# Designing a minibinder against a multidrug resistance operon repressor

The target is a bacterial multidrug resistance operon repressor, and the binder is a helical miniprotein of 83 residues.

Target sequence: MNMVKKTESQAEKVRKGSTGWMFKILCTSLDAEMSRELKHLGLNLGQFAVLMTLSEAEGLTQSEIGKKITMPGYATTRTIDALEEKRFVERRKDDRSRRSHRIYLTEQSRRIVPQLFTIIGKVNEHLLSTLSPKEQKDLVKILTKLVLSRTE

Starting binder: GMTYEEEIQWYKNWYQNELKELASLIAYAKMMHLKHKTDTTEKSEDEKEEQEYYTDLYKEYEKQAIKDYIEKAKQYKAFLASV

A model of the two together, with the target as the first chain:
Amino acid sequence: MNMVKKTESQAEKVRKGSTGWMFKILCTSLDAEMSRELKHLGLNLGQFAVLMTLSEAEGLTQSEIGKKITMPGYATTRTIDALEEKRFVERRKDDRSRRSHRIYLTEQSRRIVPQLFTIIGKVNEHLLSTLSPKEQKDLVKILTKLVLSRTE
Amino acid sequence: GMTYEEEIQWYKNWYQNELKELASLIAYAKMMHLKHKTDTTEKSEDEKEEQEYYTDLYKEYEKQAIKDYIEKAKQYKAFLASV
């Protein structure tokens, strides 16, 4: 009979000290709360990501949007189709290419973008609510350092 | 922290949700392909070219989504065997 493999106990030790696992738990919680808030506007997380991307830069192609939010083409197209059906975005033909469309915010979606920023603030505030103001400030500082190290 | 059993259940839920989403995307791509392929409305030459473009695009998207579904299902099966 083989001895019980120590990897189960070692695996538990690694997981309990794992910042990667901690980030996954926090991201899952963040996504769940974000989805609940977005539902009041008739939006899902993917649609939110597209609208936020366009609020930074309109006139992107569907491919460019998908790359920016790391979303496959088939998922990006369904997300944009849904937004177009809701009249939050419009497709315009590219001046240089008849097979290429560029995506723009409508007036309707521009009016909801401030509400999206408010939701982001609310969700982030709730996520950090068990931390003191100093701890929140320190956390943001540490996270900023990590994020900047990845955007060389 | 989370127990080993809780972590496994988290991954199971994640795989299941990913597969459900991919199945929905396959169905959507198939529906849109058929919609564009079977559209018989009177069209200009530019509109006919656009219809052909979207017909081909959604067929390619269906293929890509199916490929991704199969790969994710293989990953899930391997994960279940490893626990």

The site on the target includes a helical patch around Arg15 and Trp21, another from Gly73 to Asp81, and strand and loop residues from Arg91 to His101. All structures and binding effects described here come from computation, not experiment. Each variant is made from, and compared with, the current lead, meaning the best design so far.

## Glu49Asp

Q: Binder Glu49, in helix 2, makes no lasting contact with the target. What does shortening it to aspartate do?

A: Binding is predicted to stay about the same, so the starting design remains the current lead. Asp49 forms a salt bridge with the target's Arg99, perhaps too exposed to water to add much.

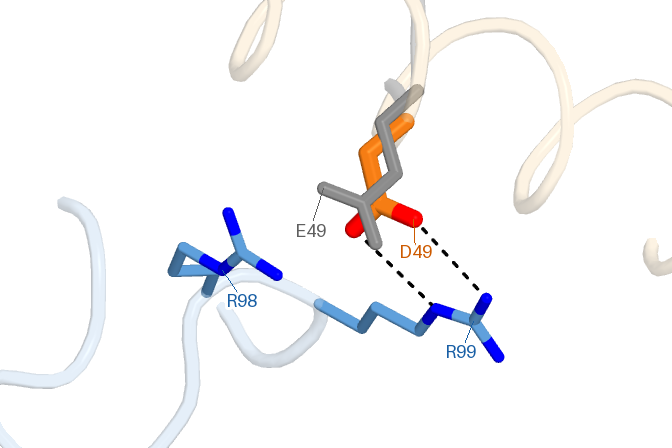
Glu49Asp beside target Arg98 and Arg99, with the old side chain gray, the new one orange and target residues blue. These views use one predicted model apiece and draw its polar contacts as dashes; a bond that most other predictions lack is treated as absent in the text.

## Leu25Met

Q: Binder Leu25, in helix 1, rests against the target's Tyr74, Ala75 and Arg78. How does methionine compare?

A: The replacement is predicted to be harmless, but is not kept. Met25 touches the same residues, suggesting that either hydrophobic chain fills the space. Binder Tyr58 loses its hydrogen bond to target Thr77.

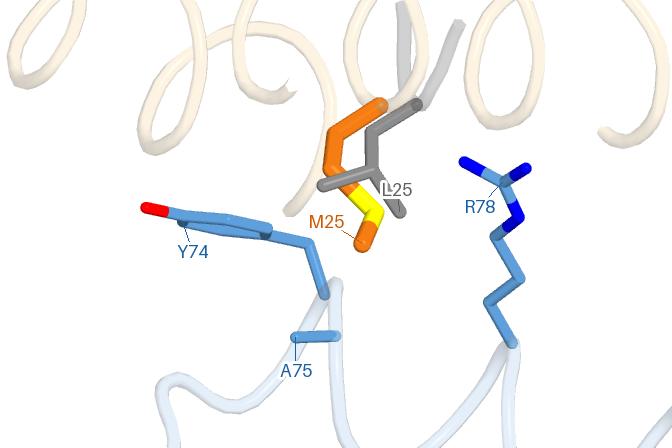
Leu25Met with target Tyr74, Ala75 and Arg78.

## Tyr28Trp

Q: Binder Tyr28, in helix 1, lies against the target's Arg78 and Asp81 and hydrogen-bonds to the latter. What happens with tryptophan?

A: It is expected to reduce affinity, and Tyr28 stays. The larger ring contacts target Tyr74, Thr77 and Arg78, while neighbouring contacts shift. Losing the bond from the tyrosine hydroxyl to Asp81 is a likely cost.

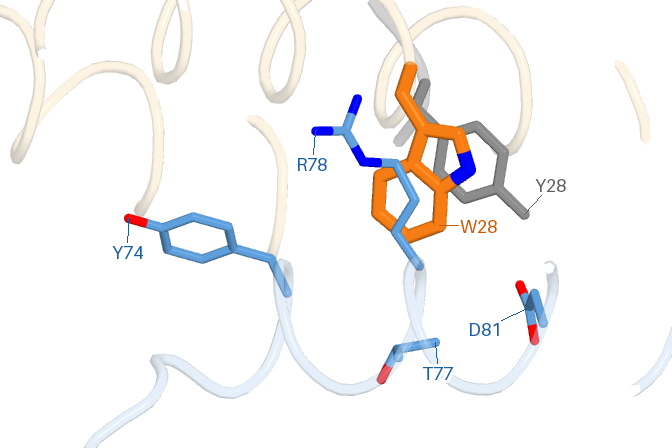
Tyr28Trp with target Tyr74, Thr77, Arg78 and Asp81.

## Met2Tyr

Q: Met2, in the binder's opening loop, only grazes the target's Trp21. What does tyrosine do here?

A: It is predicted to strengthen binding, and this variant becomes the current lead. Tyr2 settles against target Trp21 and Ile25 and makes a backbone hydrogen bond to target Arg15. Fuller coverage of this hydrophobic patch probably helps. Elsewhere, the hydrogen bond to target Thr77 passes from binder Tyr58 to Tyr61.

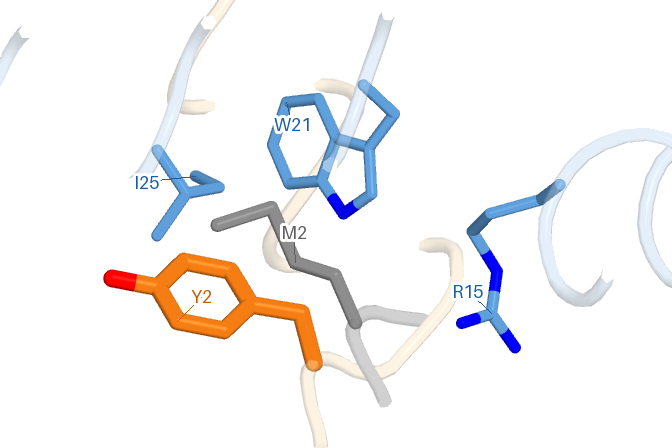
Met2Tyr with target Arg15, Trp21 and Ile25.

## Glu49Asp alongside Tyr2

Q: In the current lead, binder Glu49 forms a salt bridge with the target's Arg98. How does aspartate fare in this setting?

A: Affinity is expected to be essentially unchanged, and Glu49 stays. Asp49 only brushes Arg98, so that bridge seems to contribute little.

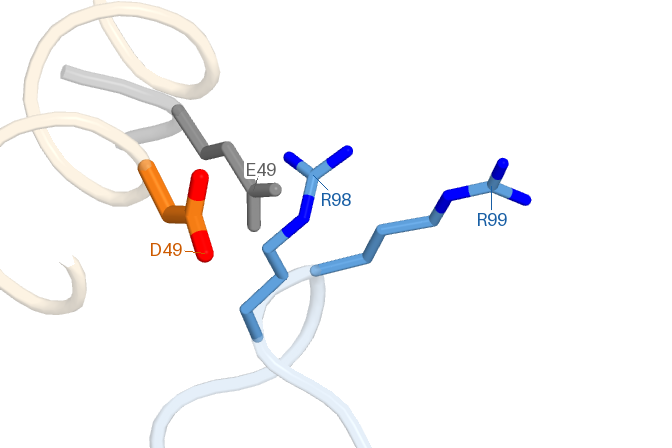
Glu49Asp with target Arg98 and Arg99.

## Tyr2Arg/Glu7Ile

Q: Binder Tyr2 covers the target's Trp21 and Ile25, while Glu7, in helix 1, lies along target Arg15 and Trp21. What if they become arginine and isoleucine?

A: The pair is predicted to destabilize the complex and is dropped. Arg2 finds no steady partner, Ile7 scarcely reaches Trp21, and contacts with target Thr77 are lost. Uncovering Trp21 is a plausible cause, though the two replacements cannot be judged separately.

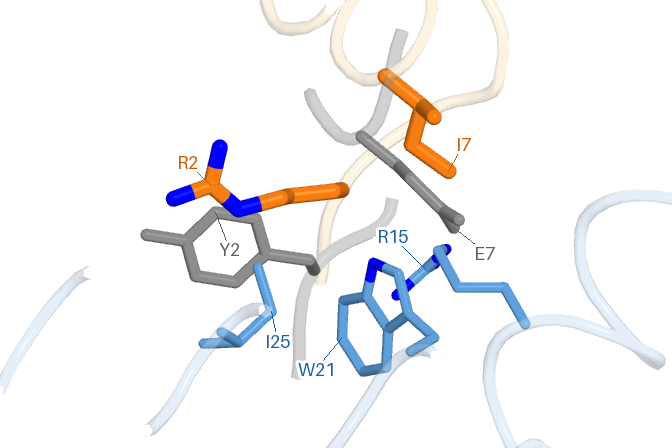
Tyr2Arg/Glu7Ile with target Arg15, Trp21 and Ile25.

## Glu7Asp

Q: Binder Glu7 leans on the target's Arg15 and Trp21. What follows from aspartate, with the same charge on a shorter chain?

A: This replacement is predicted to weaken binding, so Glu7 stays. Asp7 forms a salt bridge with Arg15 but gives up the packing. Binder Trp10 and Tyr11 also lose their packing against target Trp21 and Lys24, respectively. Reach appears to matter more than charge.

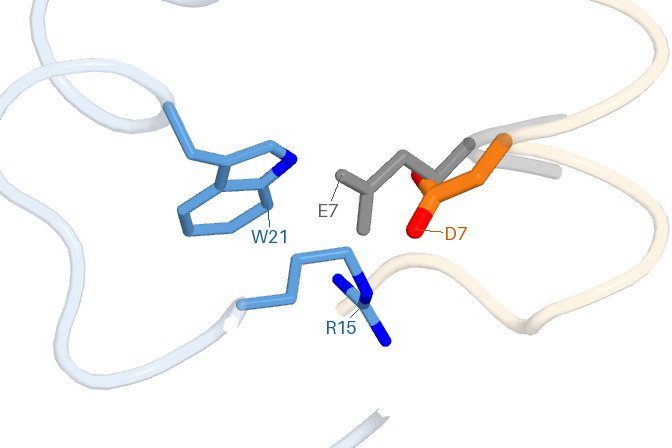
Glu7Asp with target Arg15 and Trp21.

## Gln64Tyr

Q: Binder Gln64, in helix 2, touches the target's Tyr74. Does a tyrosine ring make a difference?

A: The predicted effect is neutral, and the current lead stands. Tyr64 also touches Tyr74, apparently offering no more than glutamine does.

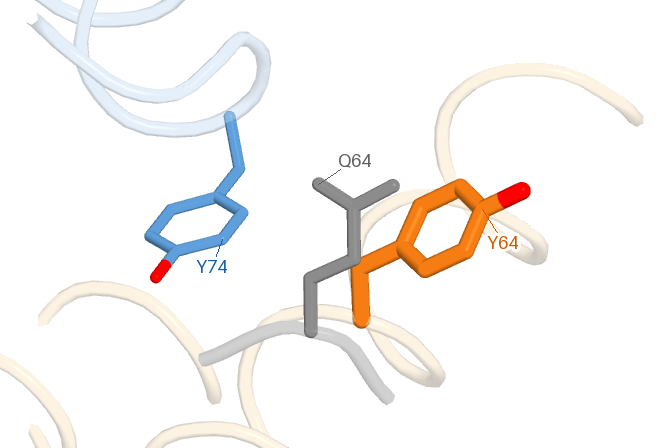
Gln64Tyr with target Tyr74.

## Glu49Asp/Tyr54Trp

Q: In binder helix 2, Glu49 pairs with the target's Arg98, and Tyr54 hydrogen-bonds to target His101. What do aspartate and tryptophan do together?

A: They are expected to enhance affinity, and both carry forward into the current lead. Asp49 keeps the salt bridge, Trp54 lies against target Arg91 and His101, and binder Tyr53 also gains contact with His101. Since Glu49Asp alone is neutral in the same background, the broad tryptophan ring is the likelier source of the gain.

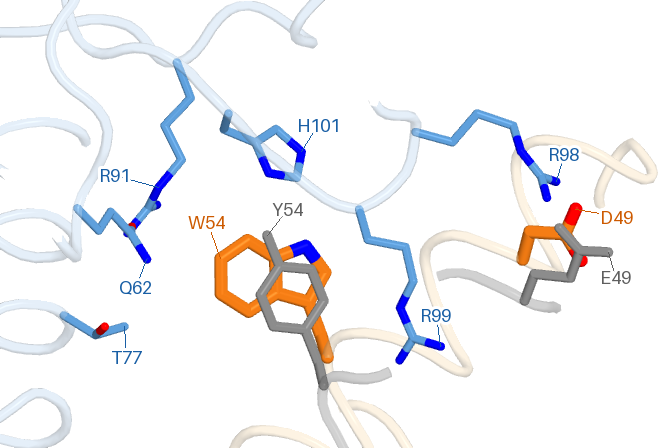
Glu49Asp/Tyr54Trp with target Gln62, Thr77, Arg91, Arg98, Arg99 and His101.

## Tyr4Leu/Glu21Arg

Q: In binder helix 1, Tyr4 skims the target's Arg15, and Glu21 forms a salt bridge with target Arg78. How do leucine and arginine fare in their places?

A: Together they are predicted to be very harmful, and neither is kept. Neither holds a target contact, and binder Tyr2 loses touch with target Ile25. Placing a positive charge near Arg78 could explain much of this, but no variant isolates it.

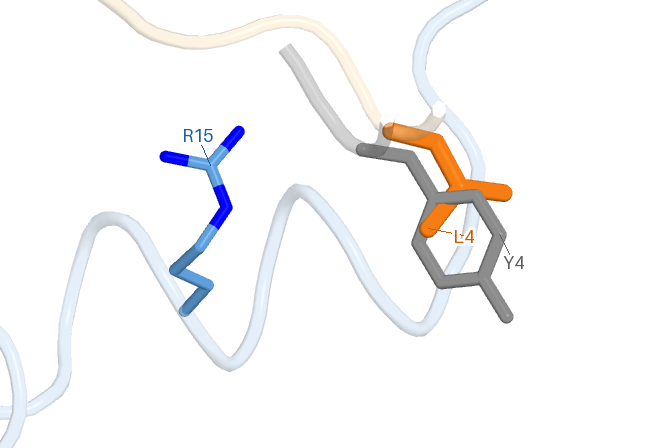
Tyr4Leu with target Arg15.

## Glu7Tyr

Q: Binder Glu7 now has a salt bridge to the target's Arg15, besides lying against it and target Trp21. What happens with uncharged tyrosine?

A: Little change in affinity is expected, and Glu7 stays. Tyr7 loses the bridge but preserves the packing, supporting the idea that this position mainly needs to cover the surface.

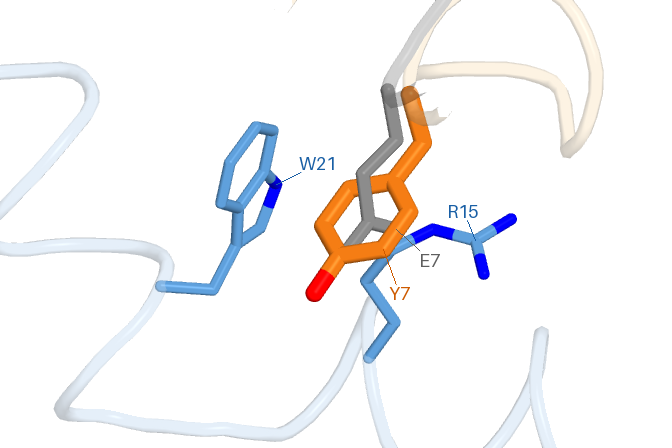
Glu7Tyr with target Arg15 and Trp21.

## Tyr2Met/Glu6Asp

Q: Binder Tyr2 contacts the target's Arg15, Trp21 and Ile25, whereas Glu6, in helix 1, has no steady target partner. What comes of methionine and aspartate here?

A: The pair is predicted to be harmless, and the current lead is unchanged. The backbone bond to Arg15 goes, and Asp6 stays unengaged. Unlike in the starting design, Met2 sits against both Trp21 and Ile25, so coverage may count for more than the ring itself.

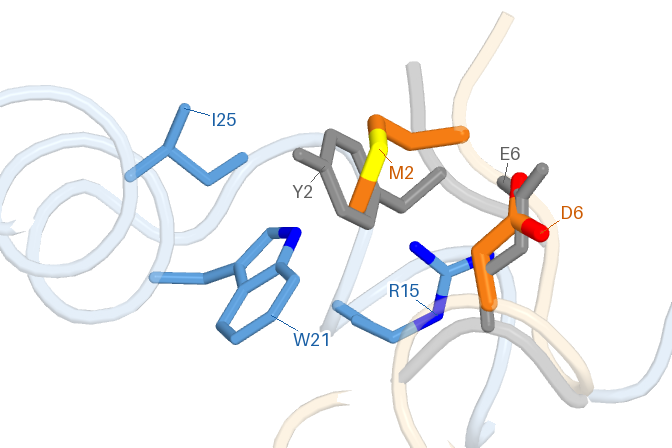
Tyr2Met/Glu6Asp with target Arg15, Trp21 and Ile25.

## Glu50Gln

Q: Binder Glu50, in helix 2, makes a salt bridge to the target's Lys93 and a hydrogen bond to its His101. What does neutral glutamine change?

A: The complex is predicted to be about as stable, and Glu50 stays. Gln50 keeps the His101 bond and adds one to the backbone of target Arg98, while binder Asp49 pairs with target Arg99. These may offset losing the Lys93 bridge and binder Tyr53's contact with His101.

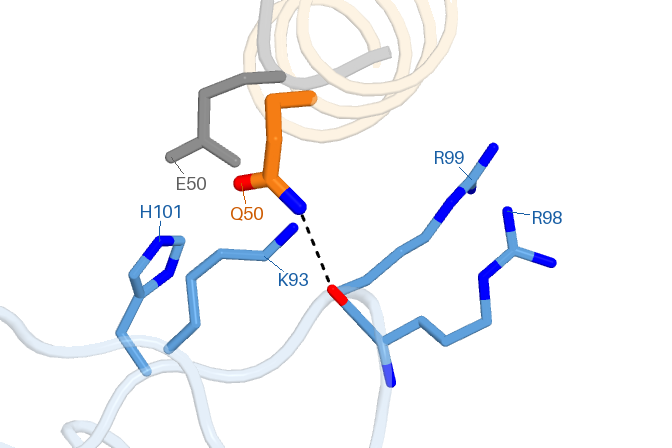
Glu50Gln with target Lys93, Arg98, Arg99 and His101.

## Leu25Glu/Asp68Gly

Q: Binder Leu25 sits against the target's Tyr74, Ala75 and Arg78, and Asp68, in binder helix 2, touches and hydrogen-bonds to Tyr74. What if they become glutamate and glycine?

A: The combination is expected to reduce affinity and is set aside. Glu25 still touches Tyr74 and Ala75 and pairs with Arg78, but binder Glu21 loses its own bridge to that arginine. Gly68 makes no lasting contact and may loosen the helix. Either replacement could be responsible.

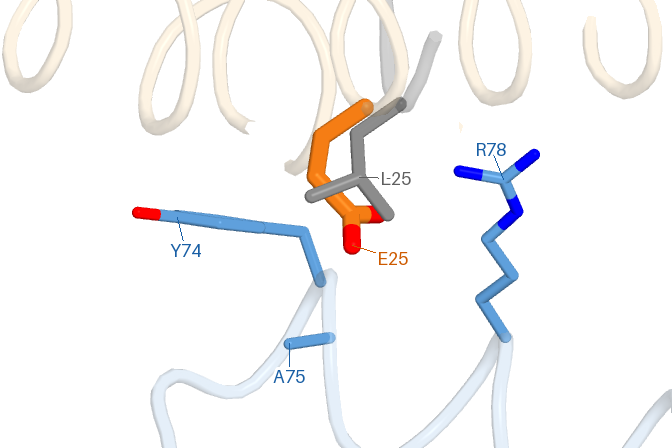
Leu25Glu with target Tyr74, Ala75 and Arg78.

## Tyr28Asp

Q: Binder Tyr28 contacts both the target's positive Arg78 and its negative Asp81. How does aspartate suit this spot?

A: It is predicted to weaken binding greatly, so Tyr28 stays. Asp28 touches Arg78 and forms a salt bridge with it, but loses Asp81 and may repel it. As with tryptophan, the missing Asp81 contact is a likely cause.

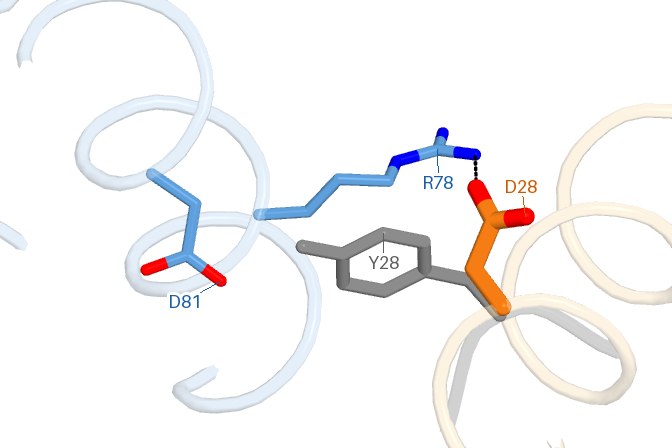
Tyr28Asp with target Arg78 and Asp81.

## Ala65Glu

Q: Binder Ala65, in helix 2, rests on the target's Tyr74. What does glutamate do there?

A: It is predicted to destabilize the complex severely and is not kept. The binder cannot be placed reliably, so its new contacts are unknown. Possibly a long, charged chain does not fit where a methyl group meets the ring.

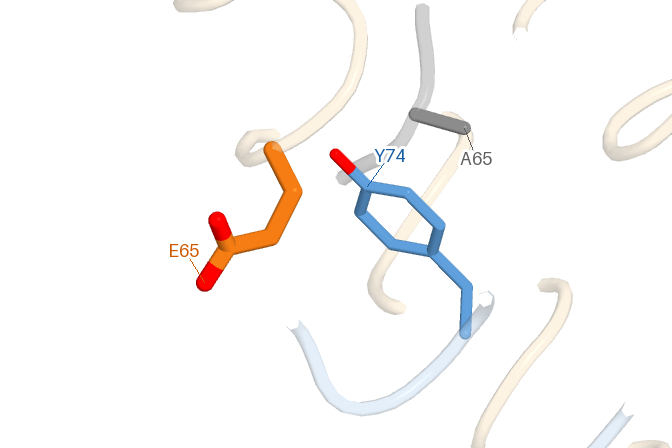
Ala65Glu laid onto the earlier design's pose, with target Tyr74.

## What this target wants from a binder

The best design overall carries Met2Tyr/Glu49Asp/Tyr54Trp and is predicted to bind far better than the start.

Final binder: GYTYEEEIQWYKNWYQNELKELASLIAYAKMMHLKHKTDTTEKSEDEKDEQEYWTDLYKEYEKQAIKDYIEKAKQYKAFLASV

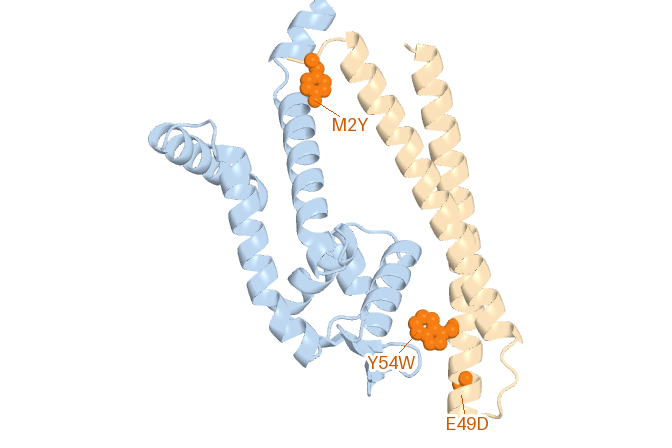
The final complex, with the target pale blue, the binder pale orange and side chains that differ from the start as orange spheres.

Around the target's Trp21, the predictions favor coverage: tyrosine or a well-seated methionine at binder position 2, and a far-reaching side chain, glutamate or tyrosine, at position 7. Against the target's Arg91 and His101, they favor tryptophan at binder position 54.

Along the target's Tyr74, Arg78 and Asp81, they favor tyrosine at binder position 28, a small alanine at 65, and leucine or methionine at 25. Binder Glu21 and Asp68 also seem worth keeping, although that evidence comes from paired replacements. Binder positions 49, 50 and 64 tolerate the alternatives tried.

The predictions argue against shortening binder position 7, putting an acid at 28 or 65, and trading a well-packed contact for a salt bridge, even on this arginine-rich surface.